# Side-chain swaps in a minibinder for a Thalassolituus coiled-coil protein

The target is a coiled coil domain-containing protein from Thalassolituus.

Target sequence: MVSKQAYQEQLEARLLVMQTEIDQLKVKLRQAERALEEYKVDFDSDGALEEMNEYFEEIRITLYDLKAANDEVWQPLKTGIGEAWNALNDNLTDIHHRIK

Starting minibinder: MSEKEEFKEAVQEAAKLIKELNKSGIISGTEKIIIILALVAIVKTGSLAKIIKLVRLLKKLKNDNSEENLEELEKYVDEILEEHRKNQ

Co-folded model of the target and the binder:
Amino acid sequence: MVSKQAYQEQLEARLLVMQTEIDQLKVKLRQAERALEEYKVDFDSDGALEEMNEYFEEIRITLYDLKAANDEVWQPLKTGIGEAWNALNDNLTDIHHRIK
Amino acid sequence: MSEKEEFKEAVQEAAKLIKELNKSGIISGTEKIIIILALVAIVKTGSLAKIIKLVRLLKKLKNDNSEENLEELEKYVDEILEEHRKNQ
């Protein structure tokens, strides 16, 4: 059985990496917006980033709640993280692989 | 119409199509990000041929939302990004 503390530490480490990946992607998208400014195109790159930020924030909030939870309730919180985690991790991995 | 104006109009058409495909759910937010970065790569080179092909593939997917058309678009997008990476 994985301890609550060990699970928390694994998530915290991965979240730091994901935050860095999201920040780097934000920079690339801002550069893309500047490169396209001359063409007066209006596309919602912030909307795509907003979805990723929402998943990240959901995980971060749930991790905060998990830290406060006693041993009796932490397993349901662990289960609740899974969908947002998989979505964010899959999106960032796919982007990183394809844009390198 | 000059080649520069043709290029600008094609870039604007591509951007419009990308937004429409994402709004309708045909492409995900992740796919939208990747295609936008490929669009930027084309803009940096100024290739009219590449932007015309991108627009054609985007229109094809919009008109017929099939796995084959999506795969064709993604393959070309990956080619653009691979070319861009080699030139950096």

All structures and binding outcomes here are computed predictions, and none is an experimental finding.

## 1. F7I and D78Q

This mutant ranks level with the starting design, which remains the working design. In the binder's first helix, I7 rests against target Y39 as F7 did. In the fourth, Q78 gives up the salt bridge to target R98. That bridge may be dispensable, or offset by a new one between binder K19 and target D42.

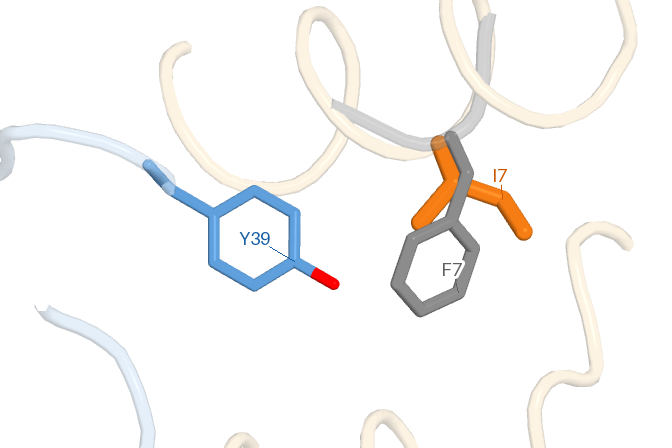
F7I beside target Y39, with the old side chain gray, the new one orange and target residues blue. Each close-up shows one of several predicted models, with close polar atoms joined by dashes; the text follows the consensus of the predictions, so the two can differ.

## 2. L39R

Computed binding drops sharply, and the swap is discarded. Binder L39, in the second helix, lies against target L36, but the arginine mutant has no reliable pose. A charged side chain probably suits this hydrophobic spot poorly.

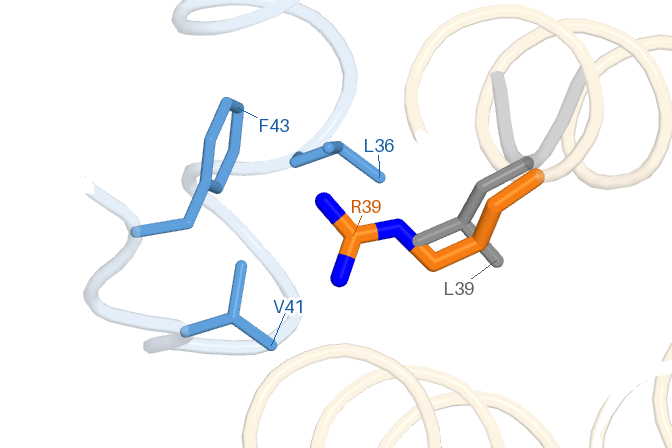
L39R overlaid on the earlier design's pose, near target L36, V41 and F43.

## 3. L39I and D78E

The ranking holds steady, so neither swap is kept. Binder I39 touches target L36 and F43, preserving the hydrophobic character that arginine removed. E78 keeps its negative charge yet only grazes target R98, again suggesting that this salt bridge is negotiable.

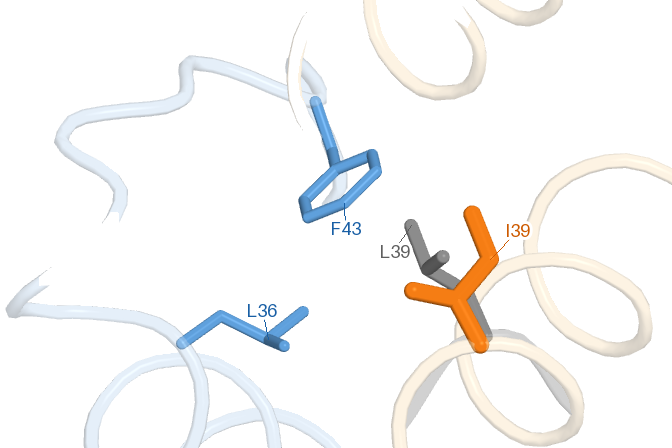
L39I with target L36 and F43.

## 4. I36L and V40N

Predicted binding is essentially unchanged, and the working design stays. Binder L36 takes over the packing against target F43. The polar N40 keeps valine's contact with target A32 but loses target L36, while binder L37 picks up target L29, perhaps in compensation.

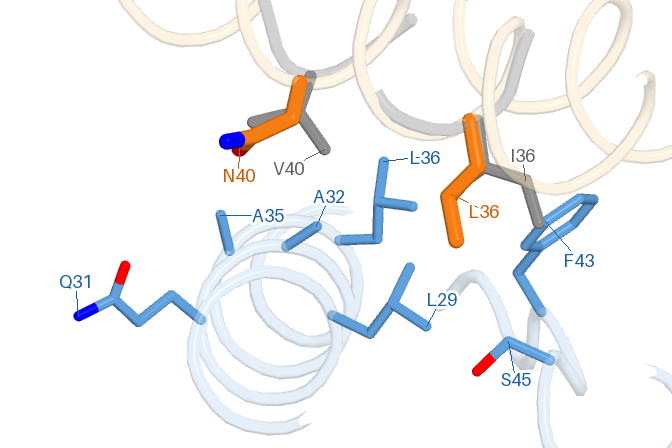
I36L and V40N among target residues including A32, L36 and F43.

## 5. L81F

The swap brings a predicted gain and enters the working design. In the fourth helix, leucine touched target I99; phenylalanine covers both I99 and R98. The broad ring probably helps by spanning a hydrophobic side chain and the neighbouring arginine. The backbone of binder E74 also gains a hydrogen bond to target R98.

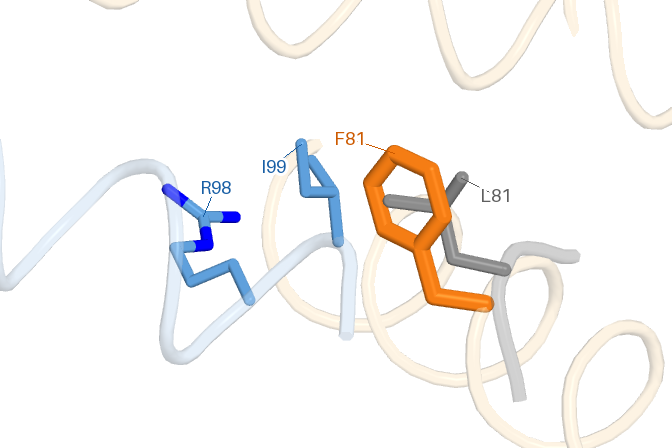
L81F beside target R98 and I99.

## 6. V40L and R85K

This mutant ranks lower and is set aside. Although larger than valine, binder L40 retains only target A32 and loses target L36. K85 scarcely reaches target K100, which the arginine lay against. Asparagine at 40 lost the same contact without a penalty, so leucine's bulk or the change at 85 may be responsible.

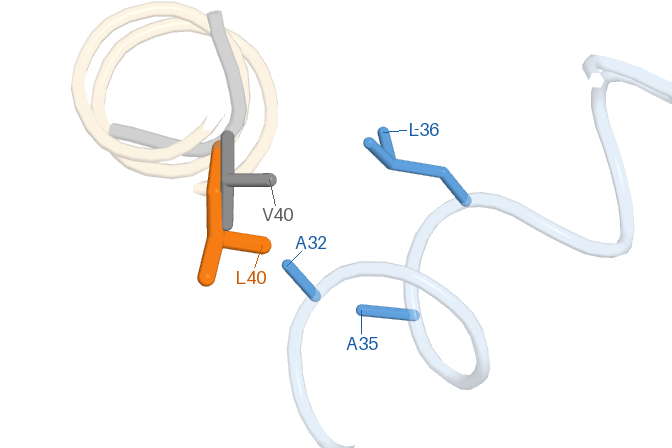
V40L near target A32, A35 and L36.

## 7. L39M

Computed binding hardly moves, and leucine stays. Binder M39 keeps the contact with target L36 but lacks the one leucine now makes with target F43. The position appears to accept several hydrophobic shapes.

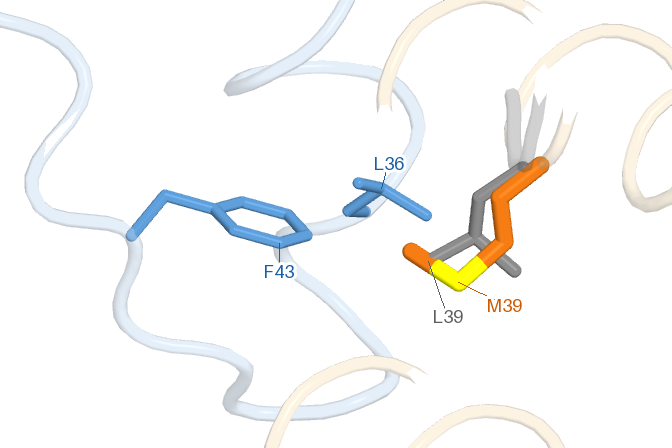
L39M with target L36 and F43.

## 8. T30A

The mutant ranks alongside the working design and is not adopted. Near the start of the second helix, threonine hydrogen-bonds to target N91 and touches target I95. Alanine has no hydroxyl but sits against both, so that bond seems to add little.

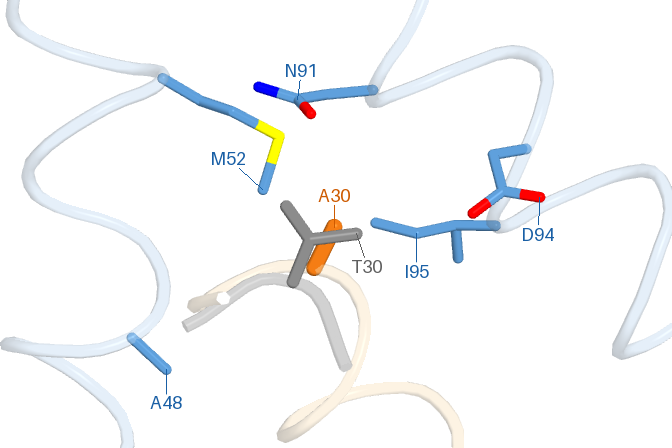
T30A near target N91, D94 and I95.

## 9. I36M

There is no clear predicted gain or loss, so isoleucine remains. Binder M36 lies against target F43, as isoleucine and leucine did. These similarly sized hydrophobic side chains look interchangeable beside that ring.

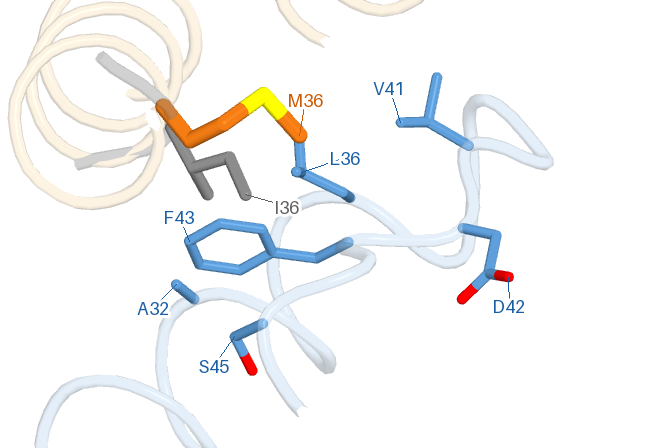
I36M among target residues including L36, V41 and F43.

## 10. Q12M, A15S and D78L

Together these give a large predicted loss, and none is kept. Binder M12 cannot make glutamine's hydrogen bond to the backbone of target Y39. S15 puts a hydroxyl against the hydrophobic target V41 and F43, and L78 replaces the salt bridge to target R98 with packing. Losing that bridge was tolerated earlier, which casts suspicion on the first-helix swaps without clearing leucine.

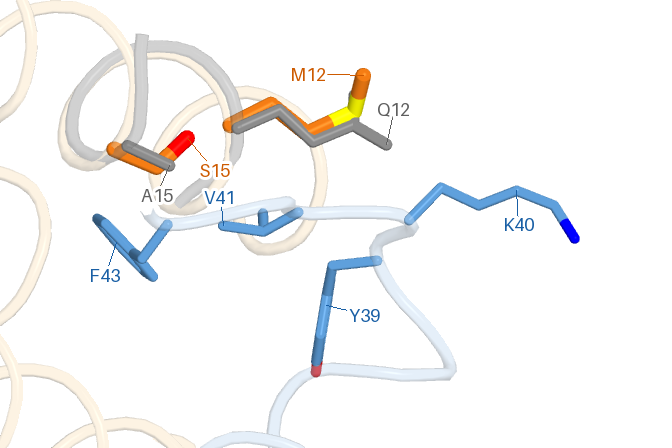
Q12M and A15S beside target Y39, K40, V41 and F43.

## 11. I36L, V77K and F81M

This combination ranks far worse and is dropped. Binder L36 still meets target F43 and was tolerated in mutant 4. The likelier trouble is in the fourth helix: K77 brings a positive charge close to target R98, while M81 largely loses the ring's contacts with target R98 and I99.

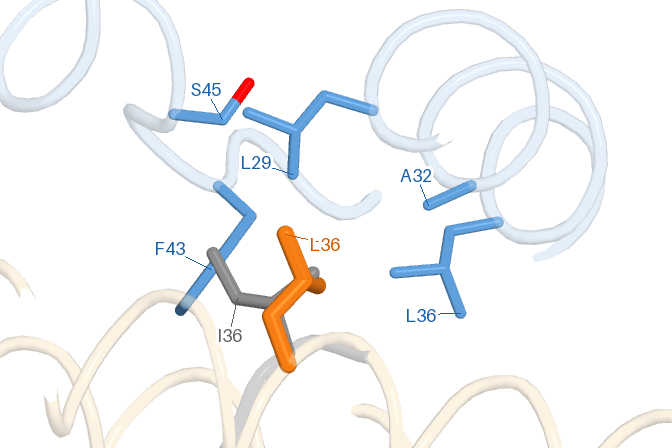
I36L near target L29, A32, L36 and F43.

## 12. K8R, I34H and F81Y

Computed binding goes down steeply, leaving the working design unchanged. Binder R8 touches target Y39 as lysine did. H34 hydrogen-bonds to target R98 but gives up isoleucine's packing on target D94 and I95, and Y81 keeps target I99 while losing R98. The lost packing plausibly outweighs the new bond, though no swap is isolated.

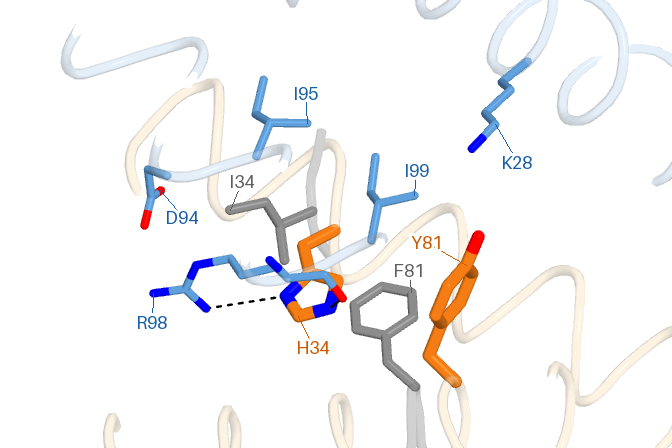
I34H and F81Y around target D94, I95, R98 and I99.

## 13. F7L, V11E and V43T

The predicted loss is large, and the mutant is rejected. Binder F7, V11 and V43 all lay against target Y39; with the swaps, no dependable pose emerges. Position 7 has accepted another aliphatic residue, so the likelier cause is placing a charge and a hydroxyl beside the target's ring.

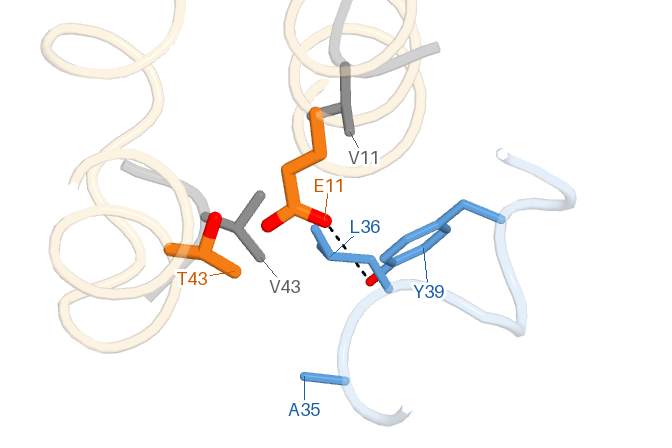
V11E and V43T near target A35, L36 and Y39.

## 14. K32A and E74M

This pair ranks higher, and both swaps join the working design. Binder K32 only brushed target D44, and alanine makes no lasting contact in this model. M74 lies against target R98 as glutamate did, without the backbone hydrogen bond. Methionine may suit the arginine's hydrocarbon stem, and alanine favors helices, but the contacts do not explain the gain.

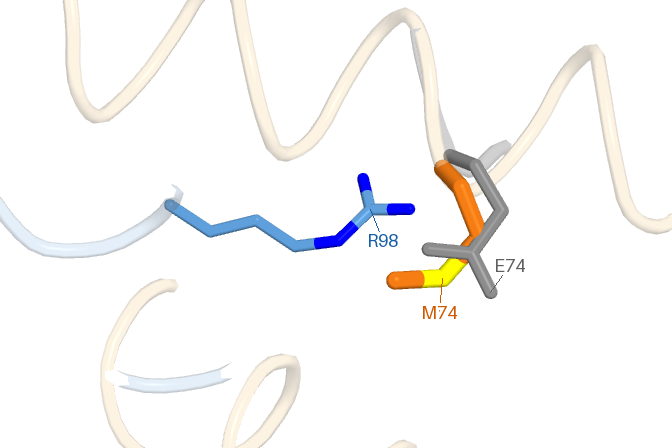
E74M beside target R98.

## 15. I36M, L37Q and M74Y

Predicted binding falls a long way, so these are not carried forward. Binder M36, neutral alone earlier, touches target L36 and F43, and Y74 still rests on target R98. Q37 keeps target I99 but loses target L29. A polar amide between those hydrophobic residues is a plausible cause, though tyrosine may contribute.

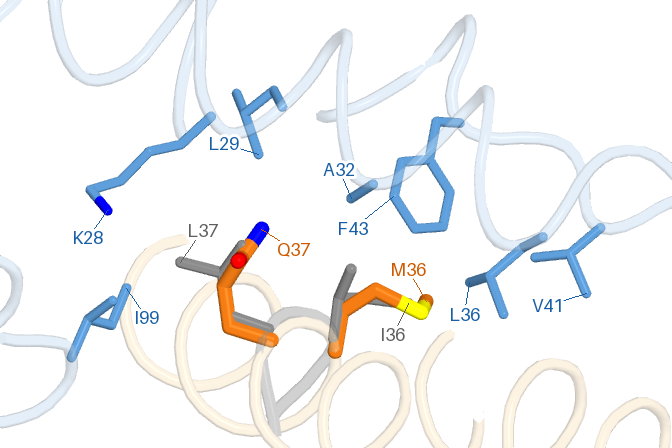
L37Q and I36M among target residues including L29, L36, F43 and I99.

## 16. V11S and L37A

The mutant ranks much lower and is discarded. Binder S11 loses valine's contact with target Y39 and only skims target V41. A37 keeps target I99 but no longer reaches target L29. Both swaps remove hydrophobic bulk, probably leaving gaps at two parts of the interface.

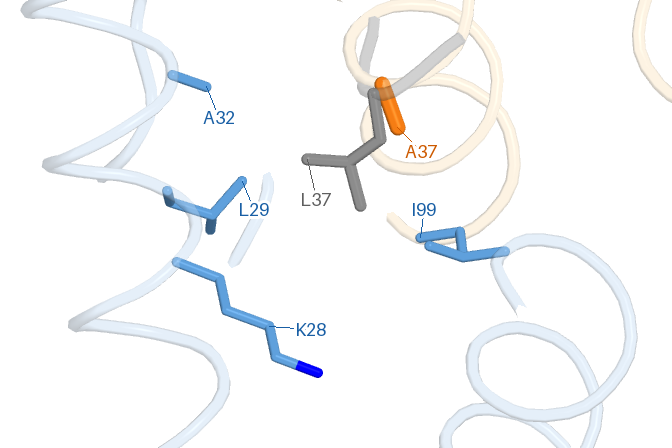
L37A near target K28, L29, A32 and I99.

## 17. I34K and V43P

These swaps produce a predicted loss and are left behind. Binder K34 forms a salt bridge with target D94 and keeps target I95, but stops packing on target R98. P43 loses target Y39, and proline may also distort the second helix. The new bridge, and another between binder K44 and target E38, evidently fail to compensate.

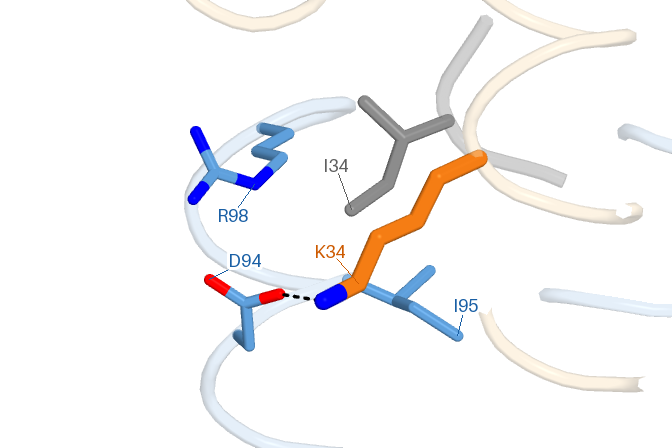
I34K with target D94, I95 and R98.

## 18. F7L, I36N and L37I

Computed binding goes down, and the working design stands. Binder L7 has little contact with target Y39, and N36 sets a polar amide against target F43. I37 keeps target L29 and I99 and adds target K28, so the other two swaps seem likelier culprits.

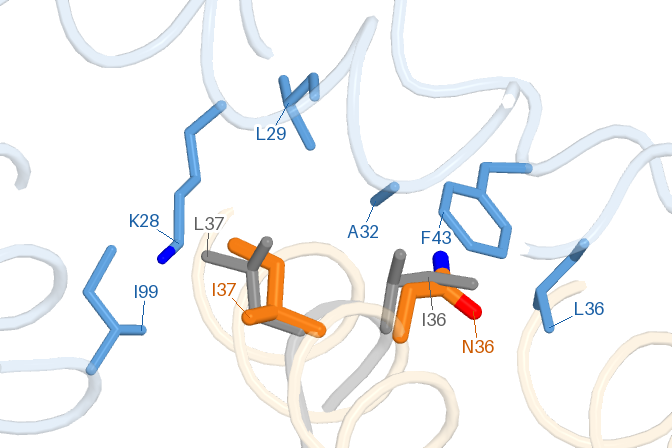
L37I and I36N among target residues including K28, L29, F43 and I99.

## 19. K19Q, N22H and V43I

This mutant ranks better and becomes the working design. Binder K19 had no stable target contact at this stage, whereas Q19 hydrogen-bonds to the backbone of target D42 and D44 and lies against F43. An amide, able to donate and accept hydrogen bonds, suits such a loop. H22 lightly touches target G47 and A48, which asparagine did not, and I43 keeps valine's contact with target Y39. Glutamine offers the clearest explanation, but the three share the credit.

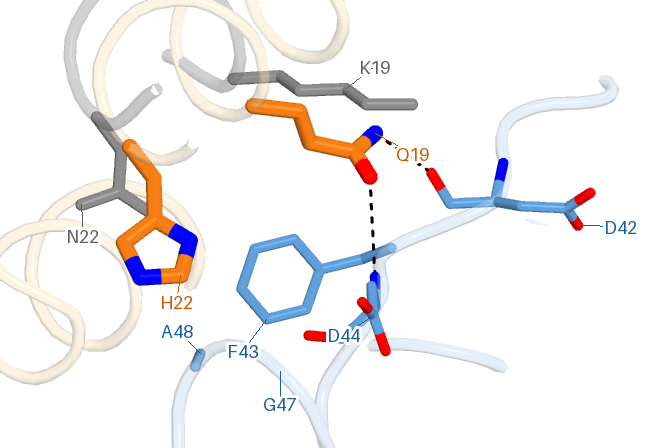
K19Q and N22H near target D42, F43, D44, G47 and A48.

## What the predictions favor

Mutant 19 is the best design overall. It carries K19Q, N22H, K32A, V43I, E74M and L81F, and ranks far above the start, with a confidently predicted interface.

Final sequence: MSEKEEFKEAVQEAAKLIQELHKSGIISGTEAIIIILALVAIIKTGSLAKIIKLVRLLKKLKNDNSEENLEELMKYVDEIFEEHRKNQ

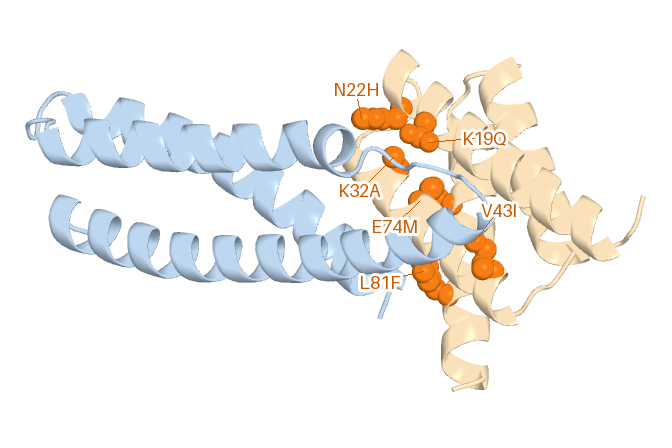
The whole final complex, with the target pale blue, the binder pale orange and side chains that differ from the start as orange spheres.

Around target Y39, the predictions favor hydrophobic side chains at binder positions 7, 11 and 43. Along the adjoining target loop, they favor alanine at 15 and glutamines at 12 and 19, which bond to the target's backbone.

The binder's second helix supplies a hydrophobic core: I33 against target L25, L29 and L49, I34 against target I95 and R98, and L37 against target I99. Binder positions 36 and 39 accept leucine, isoleucine or methionine, while 40 tolerated asparagine in a paired swap.

At target R98 and I99, phenylalanine at binder position 81 is the only swap that gives a predicted gain alone. Methionine at 74 and arginine at 85 accompany it in the best design. The salt bridge from binder D78 and the hydrogen bond from binder T30 appear less important.

The predictions argue against arginine at binder position 39, positive charge at 77, proline at 43, and polar or undersized residues at 11, 34, 36 and 37. Apart from the first, these cautions come from combined swaps, so they are less certain position by position.